Mutating a minibinder against Rhizophagus glutaredoxin-1

The site on Rhizophagus glutaredoxin-1, a small thiol redox protein, posed a problem of mixed chemistry. Aromatic rings and a proline lay among charged and polar groups, so a binder had to cover the greasy parts without stripping the polar ones of their partners.

Target sequence: MSQIKDRVEKLIQTNPVMMFSKSFCPYCKKAKATLKELNVEPGICELDEDSEGRAIQDYLKEKTSQNTVPNIFIKGQHVGGCDDLLAAKDNGSLSKMIAAL

The starting minibinder had 79 residues: SVRERYAGLSREEQFAALAAMDLGPARRMARRAAEKDPELGRRFREAIDEVFAADNEDEMFEKIVPMAELLVRVRRLLN

The two are predicted to dock like this:
Amino acid sequence: MSQIKDRVEKLIQTNPVMMFSKSFCPYCKKAKATLKELNVEPGICELDEDSEGRAIQDYLKEKTSQNTVPNIFIKGQHVGGCDDLLAAKDNGSLSKMIAAL
Amino acid sequence: SVRERYAGLSREEQFAALAAMDLGPARRMARRAAEKDPELGRRFREAIDEVFAADNEDEMFEKIVPMAELLVRVRRLLN
Repeated sequence: MSQIKDRVEKLIQTNPVMMFSKSFCPYCKKAKATLKELNVEPGICELDEDSEGRAIQDYLKEKTSQNTVPNIFIKGQHVGGCDDLLAAKDNGSLSKMIAAL
Repeated sequence: SVRERYAGLSREEQFAALAAMDLGPARRMARRAAEKDPELGRRFREAIDEVFAADNEDEMFEKIVPMAELLVRVRRLLN
């Protein structure tokens, strides 16, 4: 737990936009495309390809109450999943979040 | 039935159906359903989450059909 917590928190703190993902998930692919349209390169952790992926997912559930992917953080703040990212894009708040980057 | 049709689809067809689903409205439908039938709304919300919390692709595809069945029931309730 503490090694997983430290790893996850370091990823969130060191990547202005951080995305926990699974390579096969259609909404992870959509979230990546959305960020690319805005010229944002997120840090990406592919949980299905990571030996600690399940433990990371379990920690993220404890931290955020979200057990699903994508699981997205911007400037250390939990944004949510793909639907939350798209909602933020549509209402203009996503542009504000990334404008200070 | 929805279960029979989804079970007969190829993985590519199931992926396309899942990708075409609008997740925001689906989650709003689960909330609205819960106001009328708390158990059905909860089951649908959980079914959505199980698809996108799956550990691997095989598990994800196994969970699409049960989610689709609950969607039919939710649409009927809200109609």

Every structure and binding effect described here was computed, and none was measured. A script chose the mutations, and each mutant was made from and compared with the incumbent, the best design up to that point. The starting design could not be placed on the target with confidence.

If L18F was applied to helix 2 of the binder, binding was predicted to go down. The mutation traded a branched aliphatic side chain for a larger, flat ring, but neither design had a reliable pose from which to read a cause.

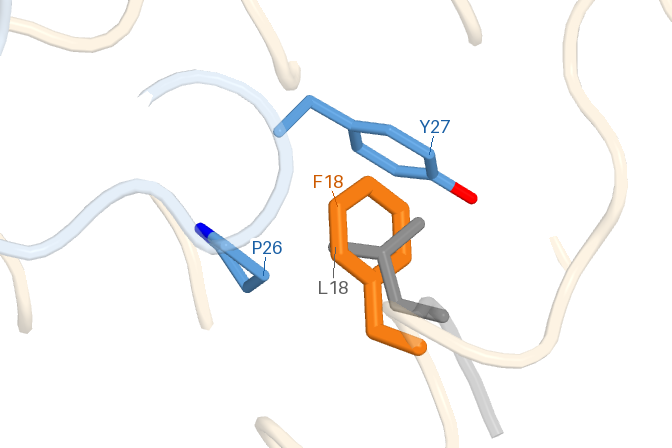
L18F beside target P26 and Y27, with the old side chain in gray, the new one in orange and target residues in blue. Throughout, dashed lines are the polar contacts of just the one model drawn; the text goes by what most predictions agree on, which may be fewer bonds.

N56M, in a binder loop, probably left it binding less tightly, according to the prediction. A short polar amide became a longer, greasy thioether. The placement stayed uncertain, so no contact could be blamed.

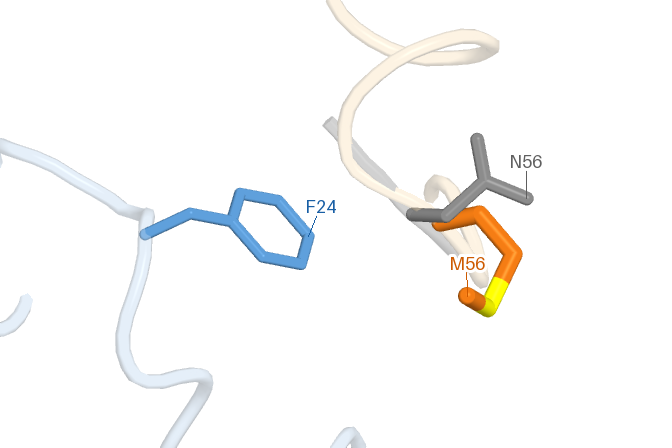
N56M shown with target F24.

D55V, in the same loop, rendered the binder less potent in predicted binding. Valine removed a negative charge and added branching next to the backbone. Without a settled pose, it was unclear whether either mattered.

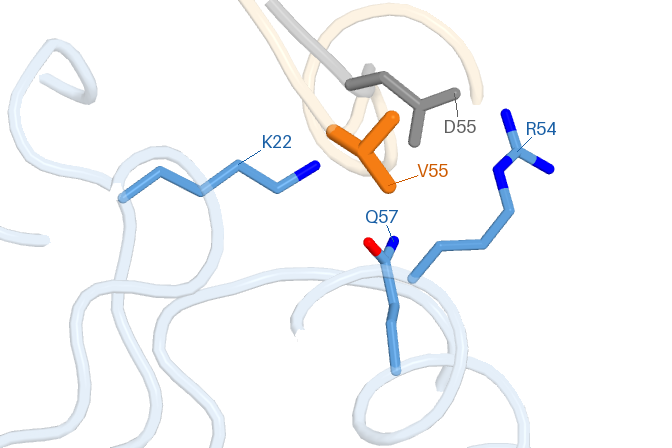
D55V shown with target K22, R54 and Q57.

Following D55E, the binder was predicted to bind more weakly. Glutamate kept the charge and lengthened the side chain by a methylene. Again there were no dependable contacts, though the result suggested that charge alone did not account for aspartate's advantage.

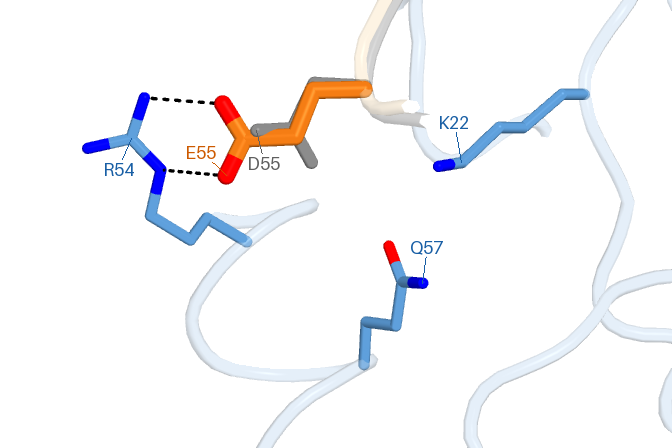
D55E shown with target K22, R54 and Q57.

When D49I was applied to helix 4, computed binding went down. Replacing the acid with a branched hydrocarbon brought no definite binding arrangement, and the drop went unexplained. The starting design remained the incumbent.

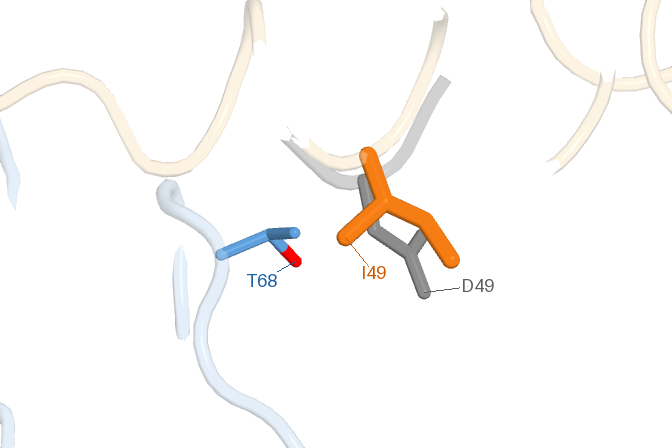
D49I beside target T68.

F15R, in helix 2, probably left the binder holding the target more tightly in the model. The complex now had a credible pose, yet the arginine made no consistent contact with the target. Exchanging a hydrophobic ring for a charged side chain may have helped indirectly, by favoring one orientation of the binder. This mutant became the incumbent.

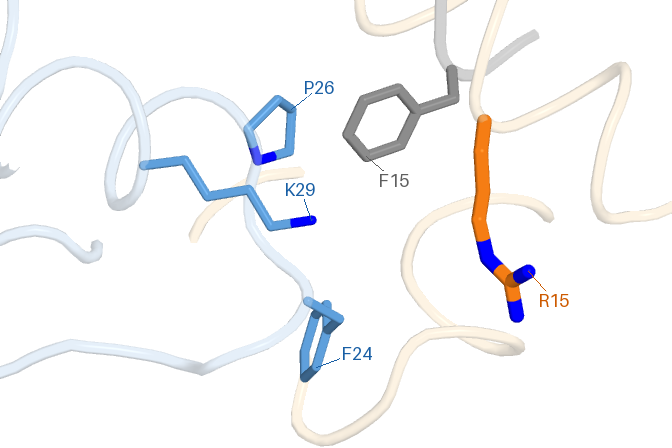
F15R shown with target F24, P26 and K29.

E57Y, in helix 5, rendered the binder far less potent in predicted binding. The glutamate had rested against target F24, and with tyrosine the binder lost its defined placement. Pairing aromatic rings can be favorable, but this spot may have had room only for a slimmer, more flexible side chain.

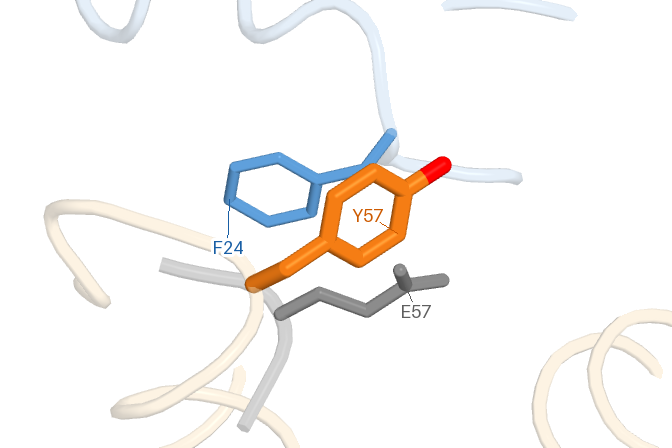
E57Y beside target F24.

Following Q14R, in helix 2, the binder was predicted to bind more strongly. Neither glutamine nor arginine kept a contact with the target, so the interface did not explain the gain. Q14R was carried forward with F15R in the new incumbent.

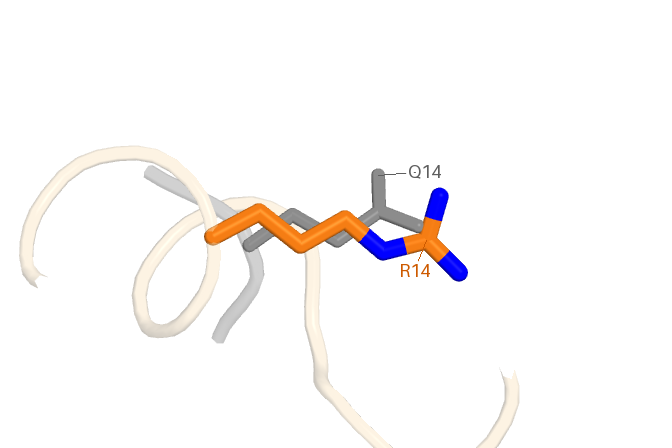
Q14R, with no target residue near enough to be drawn.

If E57W was applied, binding was expected to go down sharply. The glutamate's packing against target F24 gave way to an unresolved complex. Tryptophan thus echoed tyrosine, suggesting that the position either lacked space for a large ring or needed its negative charge.

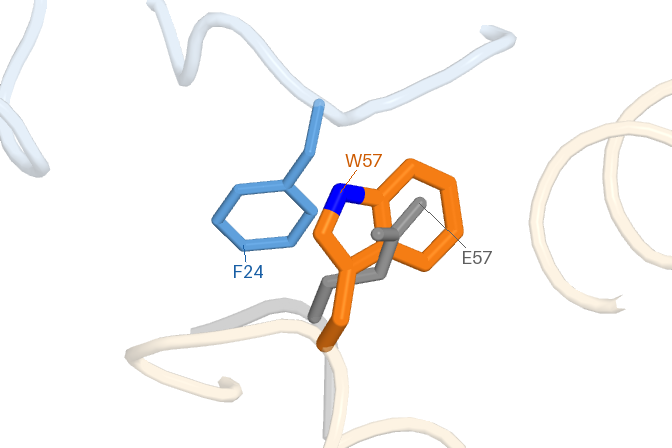
E57W beside target F24.

N56V probably left the binder binding far less tightly, by the prediction. The loop asparagine had only grazed target F24, yet the valine mutant had no trustworthy pose. So light a contact hardly explained the loss. Asparagine often supports turns and caps the start of a helix, roles that valine and the earlier methionine would both fill less well.

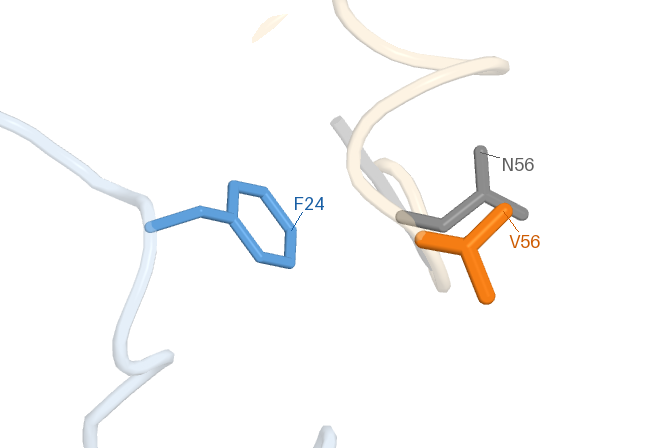
N56V shown with target F24.

D55L rendered the binder much less potent in modelled binding. In the incumbent, the aspartate formed a salt bridge with target R54. Leucine could not supply that pairing, and the mutant could not be reliably positioned. Together with the valine and glutamate results on the starting design, this pointed to a need for both the charge and the short reach of aspartate.

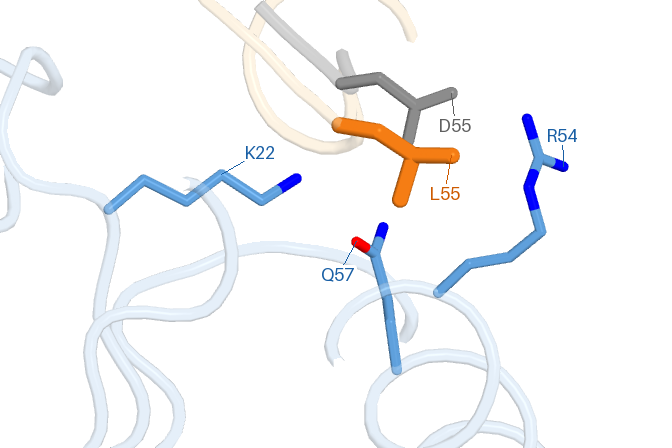
D55L shown with target K22, R54 and Q57.

Following L18W, the binder was predicted to bind far more weakly. The leucine had nestled against target P26 and made a backbone hydrogen bond to target Y27. With tryptophan no clear pose emerged, perhaps because the indole was too bulky to let helix 2 approach so closely.

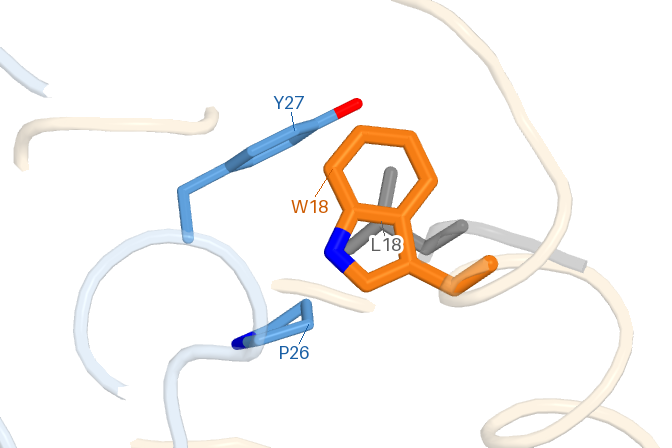
L18W laid onto the earlier design's pose, with target P26 and Y27.

When N56W was applied, computed binding fell steeply. Asparagine's glancing contact with target F24 was replaced by an uncertain placement of the whole binder. Hydrophobic side chains of three different shapes had now lost ground here, which suggested that the loop depended on asparagine itself.

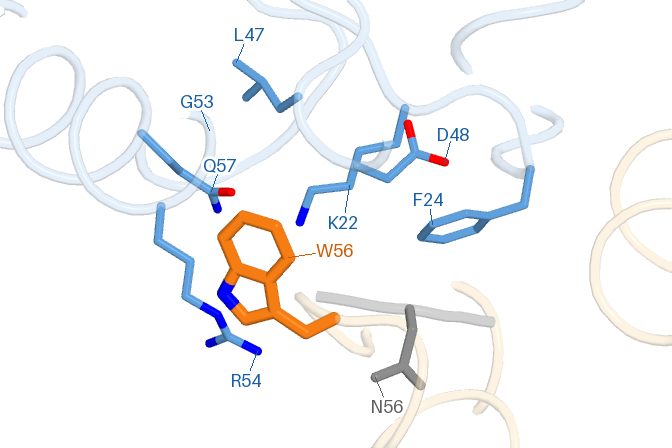
N56W among target residues including K22, F24, D48, R54 and Q57.

L18F, now tried on the incumbent with both new arginines, probably left it binding less tightly in the model. The phenylalanine lay against target P26 and Y27, but the backbone hydrogen bond to Y27 was gone, and binder M60 lost its packing on target P26. The ring seemed to gain its own contact by disturbing the surrounding fit.

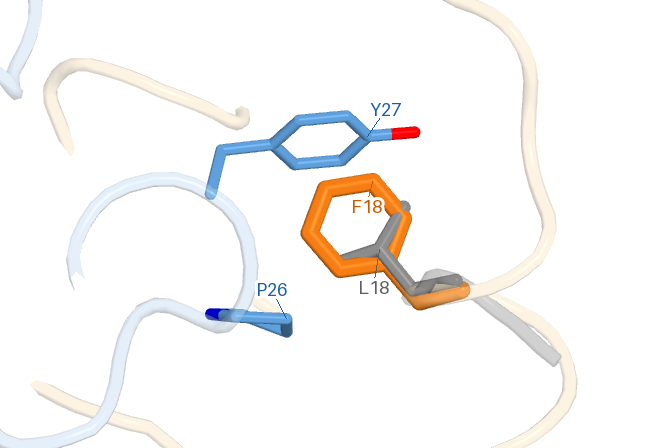
L18F beside target P26 and Y27.

A54L, in the loop after helix 4, rendered the binder far less potent in predicted binding. The alanine had made a backbone hydrogen bond to target K22, and the mutant had no well-defined pose. Leucine offers the same backbone groups, so its extra bulk may have shifted the loop out of position.

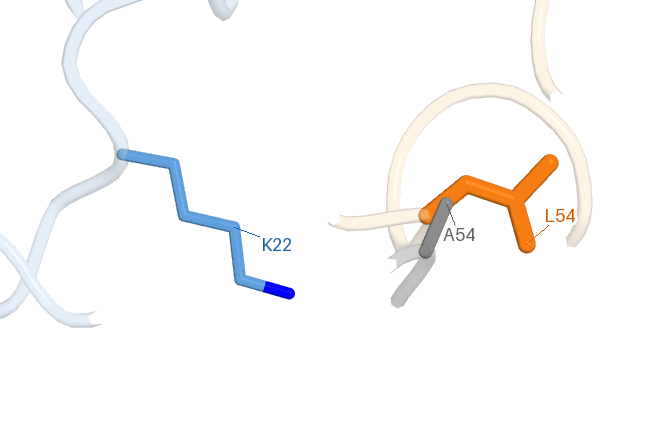
A54L beside target K22.

Following D22L, in the loop after helix 2, the binder was expected to bind much more weakly. The aspartate had merely brushed target Y27, whereas leucine packed against it. However, binder M21 lost its backbone hydrogen bond to that tyrosine, and binder L23 came away from target Y27 and D83. The local gain apparently cost more at the neighboring positions.

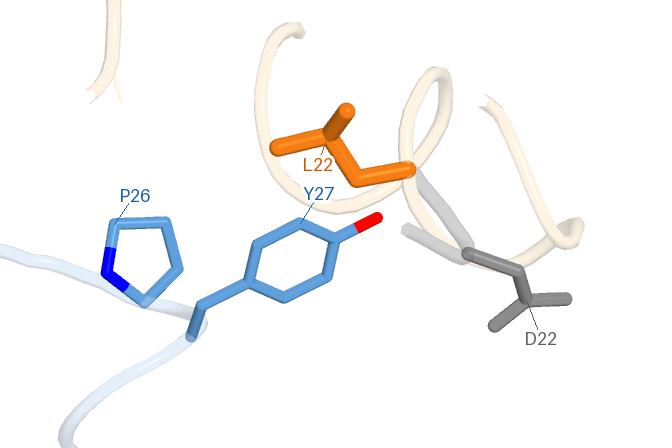
D22L with target P26 and Y27, the old binder laid onto the new pose.

If D22F was applied, binding was predicted to go down a long way. Phenylalanine also packed against target Y27, while the hydrogen bond from binder M21 to that residue and the contact of binder L23 with target D83 both disappeared. The shared losses suggested that a large hydrophobe here distorted a loop that aspartate left well seated.

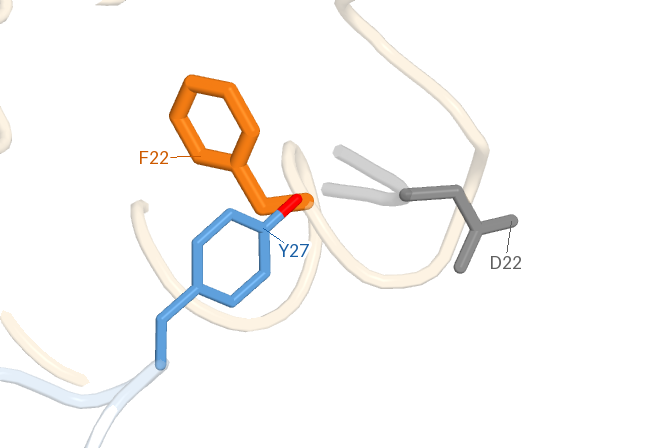
D22F beside target Y27.

F52L, in helix 4, probably left the binder binding far more tightly, according to the prediction. Leucine kept the phenylalanine's packing on target Y27 and T68, along with the backbone-to-backbone hydrogen bond to target V69. It gave up the contact with target C25, while binder L18 gained packing on target Y27. The smaller side chain may have let the binder close more snugly around that tyrosine. This mutant became the incumbent.

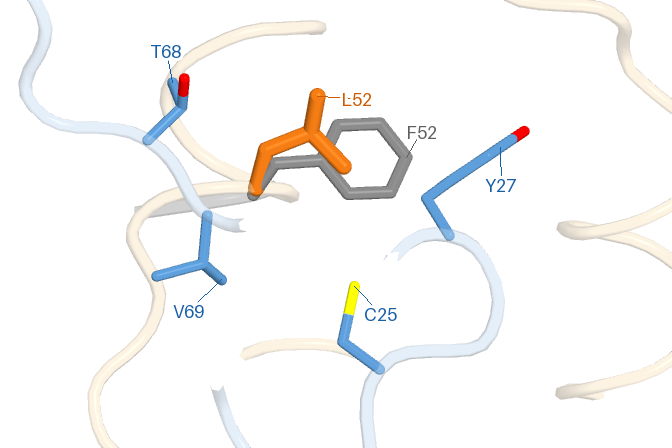
F52L shown with target C25, Y27, T68 and V69.

The best design overall carried Q14R, F15R and F52L. It had a confidently modelled interface and was predicted to bind far better than the start.

Final sequence: SVRERYAGLSREERRAALAAMDLGPARRMARRAAEKDPELGRRFREAIDEVLAADNEDEMFEKIVPMAELLVRVRRLLN

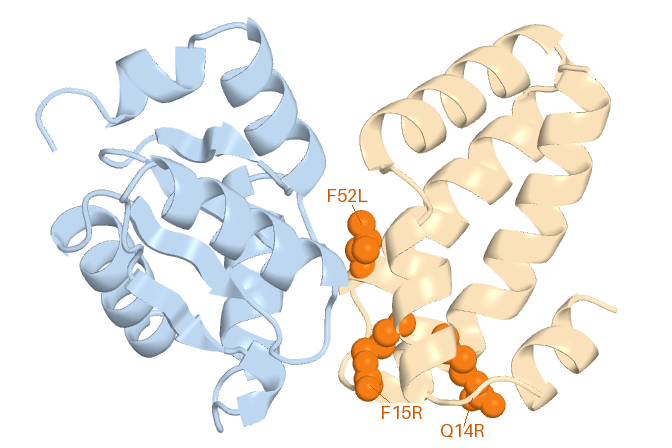
The whole final complex, with the target in pale blue, the binder in pale orange and the side chains of Q14R, F15R and F52L as orange spheres.

Taken together, the predictions favored medium-sized, nonaromatic side chains around the target's F24, P26 and Y27. Binder L18, L23 and L52 gathered around target Y27, binder L18, A19 and M60 covered target P26, and binder E57 and M60 lay against target F24. Leucine was preferred to phenylalanine at both binder positions 18 and 52. Backbone hydrogen bonds accompanied this packing, linking binder L18 and M21 to target Y27, binder L52 to target V69, binder A53 to target K22 and Q57, and binder A54 to target K22.

Around that core, the favored design matched the target's charges, with salt bridges from binder D55 to target R54, binder D22 to target K30 and binder R27 to target D83. It kept binder D49 against target T68, and a small alanine and a polar asparagine at binder loop positions 54 and 56. Arginines at binder positions 14 and 15 were favored too, although neither held a steady contact. The predictions argued against aromatic rings at binder positions 18 and 57, a longer acid at 55, and greasier side chains at 22, 49, 54, 55 and 56. Where such bulk did add packing, it came at the expense of existing hydrogen bonds and neighboring contacts, and predicted binding fell.